Mutational analysis of a minibinder against a bacterial N-acetyltransferase

Target, bacterial 2,3,4,5-tetrahydropyridine-2,6-dicarboxylate N-acetyltransferase (possibly a single domain): MPERAIHGLFKRALQTLARVAPGAKSLRVTLHRWRGVTIGEGAWIGYDVILETSRPHLVRIGARSVISIRAMFVAHFRGAEGITVEDDVFIGPGAIILPNVTIGRGAVVTAGSVVSSSVPPMTVVQGNPARPIAMCGVTLAGDHTLAAFYRSLRPIKKAPRAER

Starting minibinder, 66 residues: MDIEDEVAETLDKVIEEGDEDIAPDFIHIFLKNLGNEEKMERLLEAARLYLEGKEEEAFEILEELN

The site has two parts. Binder helix 1 and nearby loop residues meet a target helix carrying L146, A147, Y150 and R151. Binder helix 2 lies across a largely nonpolar target surface that includes W44, F90, P93, A111 and L140, with the charged R28 nearby. All structures and binding outcomes here are computational predictions, and none comes from an assay. Each design is made from, and compared with, the best one so far, called the parent. Mutations always refer to the binder.

Design 1 carries E4Y/D5W in helix 1. In the parent, both acidic residues rest against target Y150, and D5 forms a salt bridge with target R151. With E4Y/D5W in place, predicted binding falls, and the pair is dropped. The variant cannot be placed reliably on the target. Two bulky aromatics may crowd Y150, and tryptophan cannot supply the charge that pairs with R151.

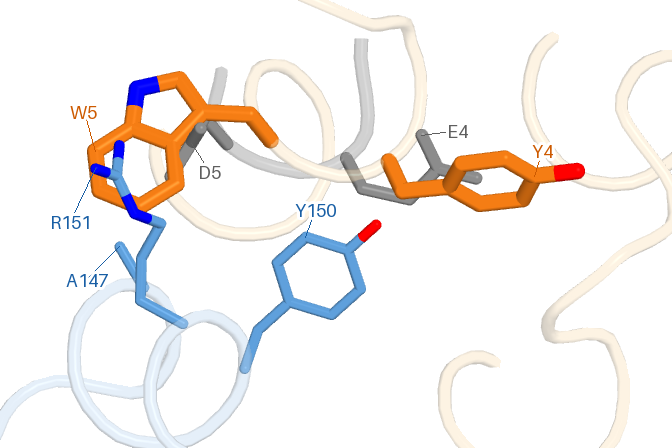
E4Y/D5W near target A147, Y150 and R151, with old side chains in gray, new ones in orange and target residues in blue. Throughout, dashed lines are the polar contacts of just the one model drawn; only those that persist from model to model count as bonds in the text.

Design 2 carries E20D in helix 2. The parent's E20 touches target A24 and hydrogen-bonds to its backbone, while its own backbone hydrogen-bonds to target W44. Following E20D, the modelled complex is about equally stable, and the parent is retained. The shorter aspartate only grazes W44, which suggests that the glutamate's contacts contribute little.

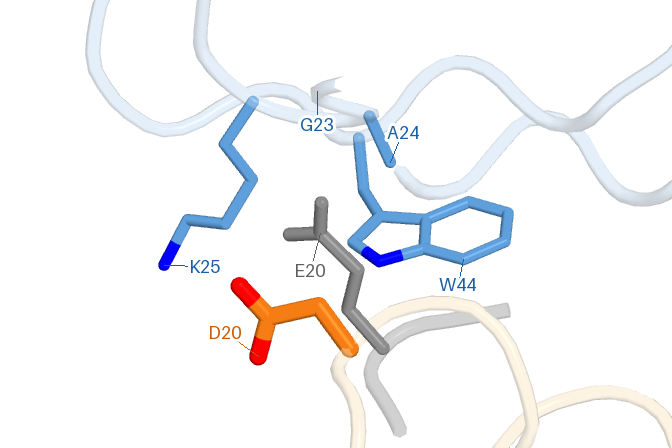
E20D beside target A24, K25 and W44.

Design 3 carries D5E/D21E, lengthening an acidic side chain in each helix. D5 touches target Y150 and pairs with target R151, and D21 pairs with target R28. For this variant, binding is predicted to improve, and it becomes the parent. Both salt bridges persist, E5 now also lies against R151, and binder E4 gains a hydrogen bond to Y150. The extra methylene probably lets one or both carboxylates meet an arginine more comfortably.

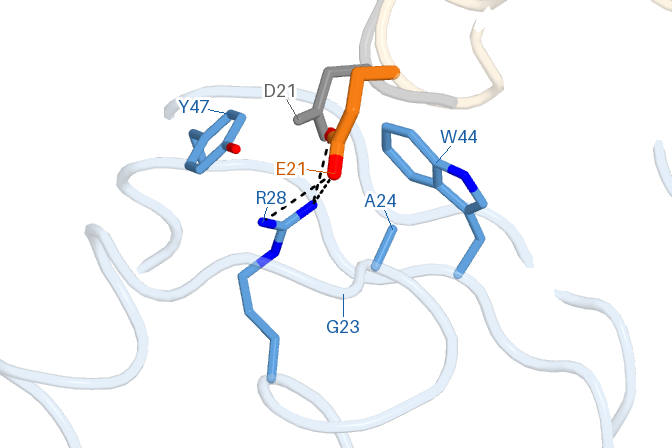
D21E with target A24, R28, W44 and Y47.

Design 4 carries E4D/E20P/P24M. In this parent, E4 touches and hydrogen-bonds to target Y150, the E20 backbone hydrogen-bonds to target W44, and P24 contacts target W44 and V66. The predicted change in binding is an increase, and all three mutations are carried forward. D4 stays against Y150 without the hydrogen bond, P20 rests on W44, and M24 reaches target F90 as well as W44 and V66. Binder E21 also gains contact with W44, while binder I27 loses target L140. Fuller nonpolar coverage of the tryptophan and its neighbours is a plausible cause, although no single mutation can be credited.

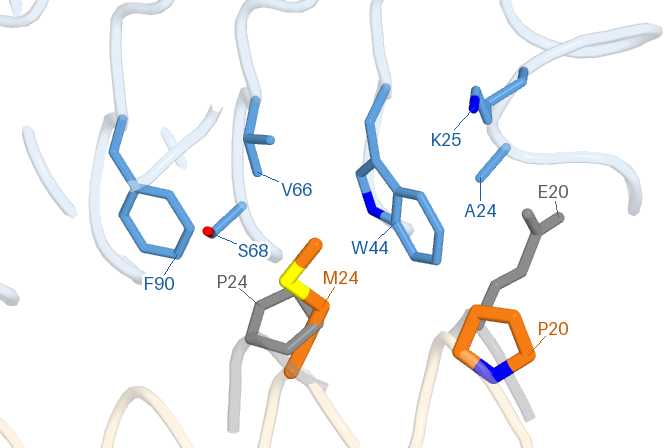
E20P/P24M with target W44, V66, S68 and F90.

Design 5 carries L11F/E21D/L31Q. L11 in helix 1 contacts target L146. In helix 2, E21 pairs with target R28 and lies against target W44 and Y47, while L31 is in marginal contact with target F90, L140 and F149. With these mutations in place, predicted binding falls sharply, and the parent stands. No dependable binding mode emerges. The starting design accommodates D21, so an oversized ring at position 11 or a polar amide facing nonpolar residues at 31 may be more to blame.

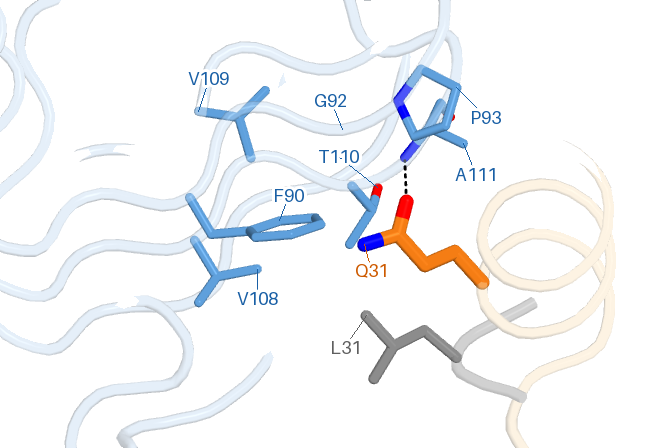
L31Q near target F90, P93 and A111.

Design 6 carries D4L/M24L. D4 touches target Y150, and M24 spans target W44, V66 and F90. Following these mutations, the modelled complex is less stable, and neither is kept. L4 still meets Y150, and L24 retains W44 and F90 but loses V66. Branched leucine may lack the reach of methionine, though removing the charge at position 4 could also contribute.

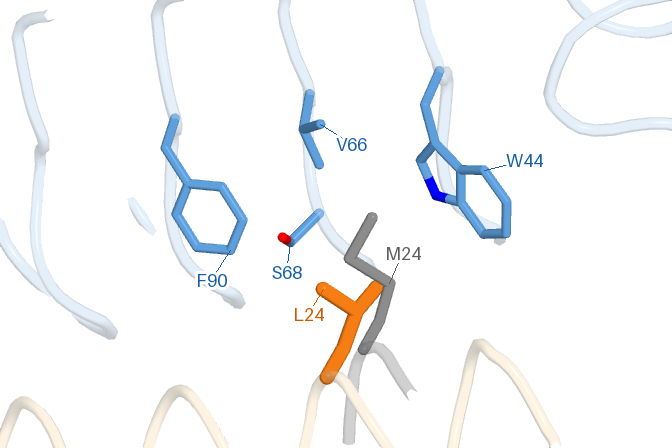
M24L among target W44, V66, S68 and F90.

Design 7 carries E9D/D12L in helix 1. E9 forms a salt bridge with target R151. D12 sits against target T145 and L146 and hydrogen-bonds to the backbone of L146 and A147. For this variant, predicted binding deteriorates greatly, and it is discarded. Its position on the target is uncertain. Leucine cannot accept the backbone hydrogen bonds, and a shorter acid at position 9 may reach R151 less well.

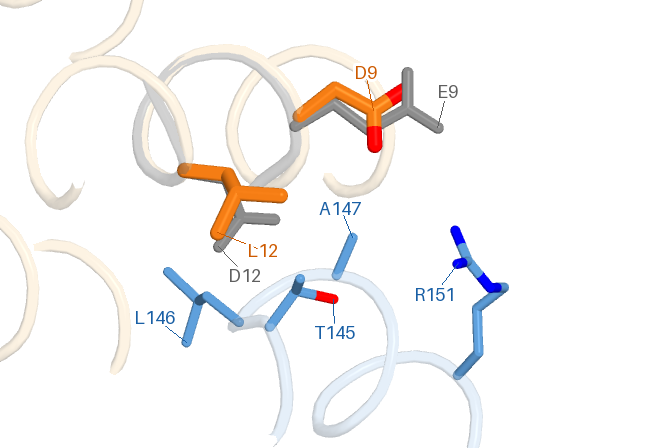
E9D/D12L, laid onto the parent's pose, with target T145, L146, A147 and R151.

Design 8 carries D2E/E9A. D2, in the loop before helix 1, hydrogen-bonds to target Y150, and E9 pairs with target R151. The computed effect on binding is a decrease, so the parent is unchanged. E2 makes no consistent target contact, A9 only brushes target A147, and binder E21 loses target Y47. The lost hydrogen bond and salt bridge are likely causes, and a longer acid is evidently not useful at every position.

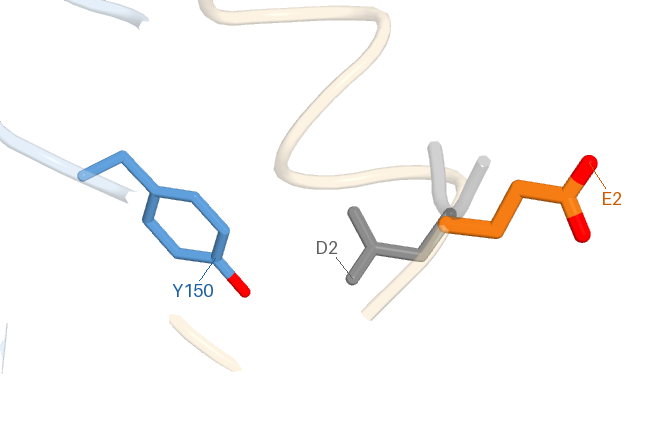
D2E beside target Y150.

Design 9 carries K32Q in helix 2, where the lysine has no lasting contact with the target. With K32Q in place, predicted binding rises, and this design becomes the parent. Q32 lies against target A111, and binder L31 settles against target L140. A neutral amide probably sits more easily than a charged amine beside this nonpolar patch, letting the helix fit more closely.

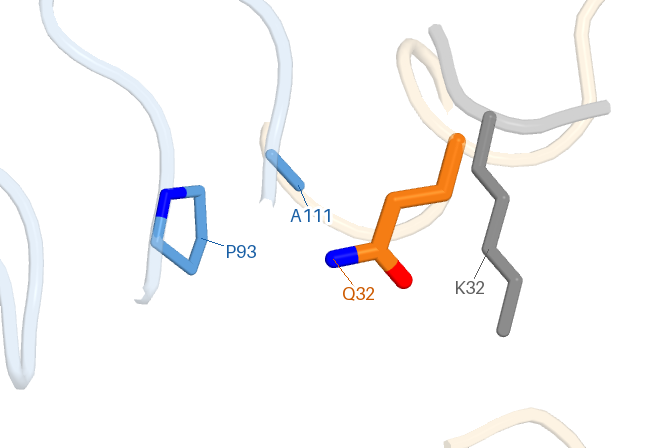
K32Q near target P93 and A111.

Design 10 carries D2G/E21L/L34Y. D2 touches and hydrogen-bonds to target Y150, which L34, in the loop after helix 2, also contacts. E21 pairs with target R28 and lies against target W44 and Y47. Following these mutations, the modelled complex is far less stable, and the parent is retained. The binder has no well-defined placement. Losing polar anchors in both parts of the site could explain this, as could a bulkier residue beside Y150.

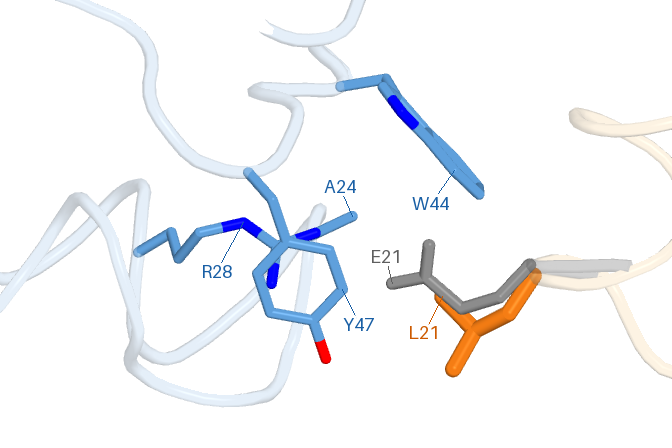
E21L, laid onto the parent's pose, with target A24, R28, W44 and Y47.

Design 11 carries D12L alone. The aspartate contacts target T145 and L146 and hydrogen-bonds to the backbone of L146 and A147. For the D12L variant, binding is predicted to deteriorate severely, and D12 is kept. Again no reliable complex is obtained, so this mutation could by itself account for design 7. The carboxylate probably caps exposed backbone NH groups at the start of the target helix, a role that leucine cannot fill despite its similar shape.

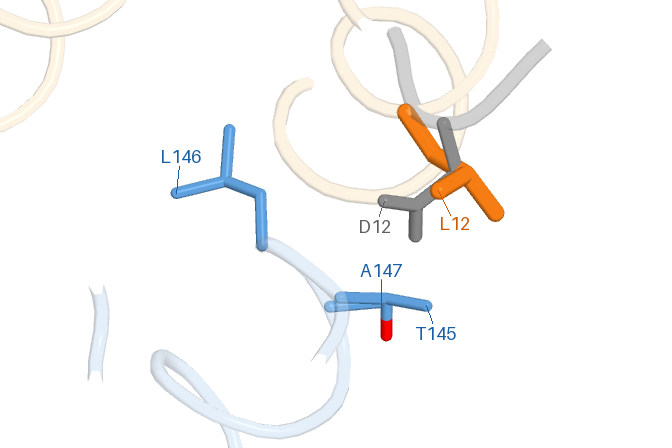
D12L facing target T145, L146 and A147.

Design 12 carries A8V/L31S/Q32M. A8 in helix 1 contacts target L146 and A147, L31 contacts target F90 and L140, and Q32 contacts target A111. The predicted change in binding is a large decrease, and the mutations are dropped. V8 adds contact with target Y150, but S31 disengages and M32 only skims A111. Binder D4 gains a hydrogen bond to Y150, D2 no longer rests against that residue, and binder H28 loses F90. Removing the leucine probably leaves a nonpolar patch uncovered, and valine may wedge the helices apart despite its added contact.

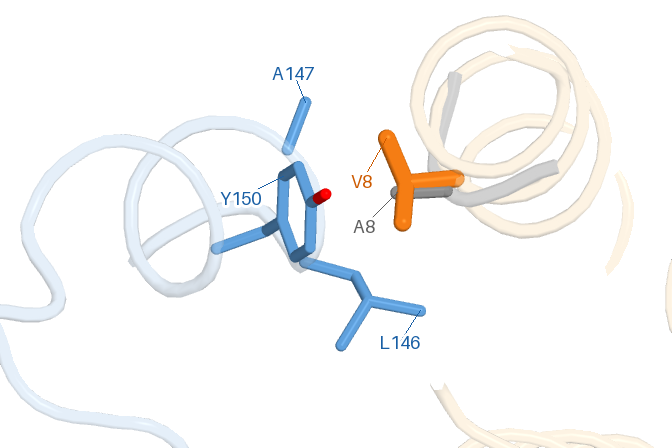
A8V against target L146, A147 and Y150.

Design 13 carries D2V/M24L/L34N. D2 and L34 both contact target Y150, D2 with a hydrogen bond, and M24 covers target W44, V66 and F90. With these mutations in place, predicted binding falls steeply, and the parent stands. The variant finds no convincing position on the target. M24L is compatible with a defined complex in design 6, so the larger loss may reflect the changes around Y150, which remove a hydrogen-bond acceptor and a hydrophobic side chain.

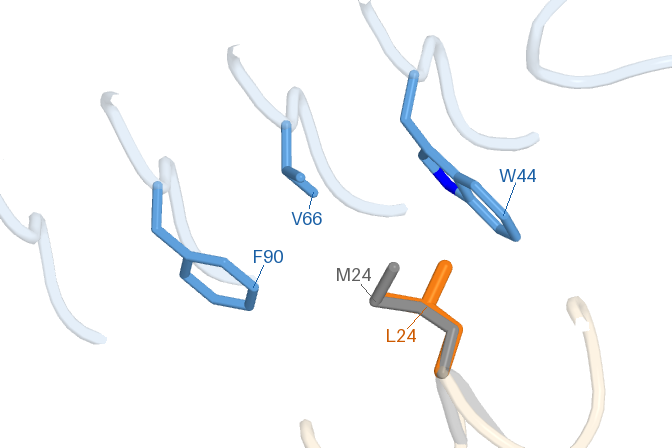
M24L, laid onto the parent's pose, with target W44, V66 and F90.

Design 14 carries E21P/I27V/H28G, all in helix 2. E21 engages target R28, W44 and Y47, and I27 contacts target F90. Binder H28 hydrogen-bonds to target S68 and lies against S68, F90 and P93. Following these mutations, the modelled complex is much less stable, and none is kept. The binder shifts: P21 loses steady contact, V27 meets target L146 instead of F90, and G28 only grazes target A111. Binder M24 and L31 also lose target V66 and L140, respectively. Besides removing the salt bridge and the histidine ring, proline and glycine may weaken the helix itself.

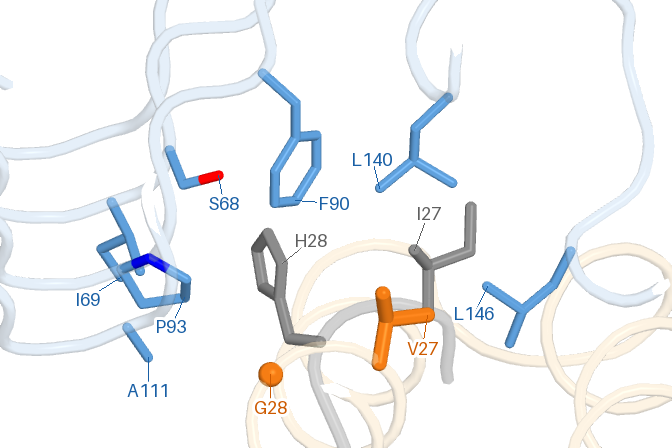
I27V/H28G with target S68, F90, P93, A111 and L146.

Design 15 carries D12H/E21F/H28V. D12 hydrogen-bonds to the target backbone at L146 and A147, E21 pairs with target R28, and binder H28 hydrogen-bonds to target S68. For this variant, predicted binding deteriorates markedly, and it is discarded. No trustworthy arrangement of the complex results. Each mutation replaces a polar anchor, and the change at position 12 may suffice, since histidine is a poor substitute for a compact carboxylate.

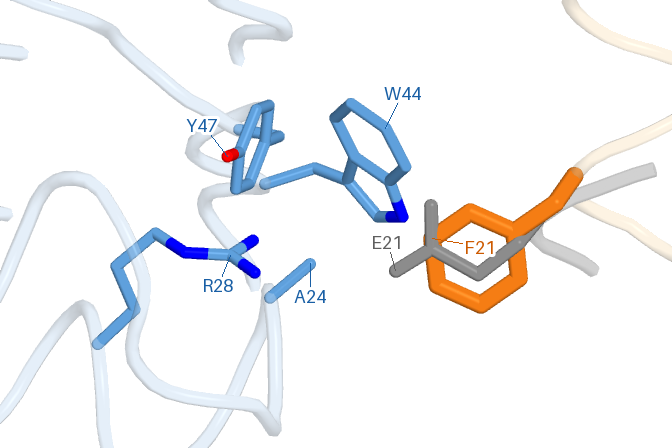
E21F with target A24, R28, W44 and Y47.

Design 16 carries L34R, at the loop position that contacts target Y150. The computed effect on binding is a decrease, and L34 is kept. R34 still lies against Y150, so the contacts do not explain the loss. Leucine may simply give a better nonpolar fit, or the positive charge may be unwelcome near the target's arginines.

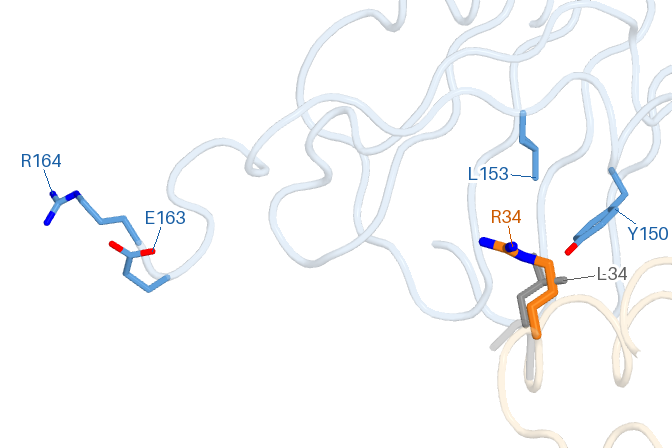
L34R with target Y150, L153, E163 and R164.

The best overall is design 9, which carries E4D/D5E/E20P/D21E/P24M/K32Q relative to the start. It is predicted to bind far better than the starting design, with a confidently modelled interface.

Final sequence: MDIDEEVAETLDKVIEEGDPEIAMDFIHIFLQNLGNEEKMERLLEAARLYLEGKEEEAFEILEELN

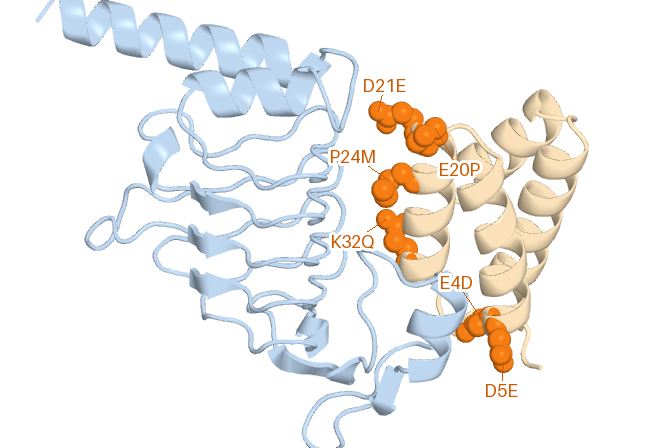
The final complex, with the target in pale blue, the binder in pale orange and side chains that differ from the start as orange spheres.

At the target helix, the predictions favor an aspartate at binder position 12 to accept hydrogen bonds from the L146 and A147 backbone, the requirement most clearly shown by a single mutation. They also favor glutamates at 5 and 9 for target R151, a small residue at 8, and leucine at 11 against target L146. Target Y150 is best surrounded by aspartates at 2 and 4 and by nonpolar F30 and L34.

Along helix 2, the predictions favor glutamate at 21 for target R28, proline at 20 and methionine at 24 over target W44, nonpolar I27 and L31 against target F90, histidine at 28 for target S68, and neutral glutamine at 32 beside target A111. They disfavor leucine at 12 and arginine at 34. On the weaker evidence of combined mutations, they also disfavor aromatics at 4, 5 and 11, polar residues at 31, and the loss of the acid at 21 or the histidine at 28.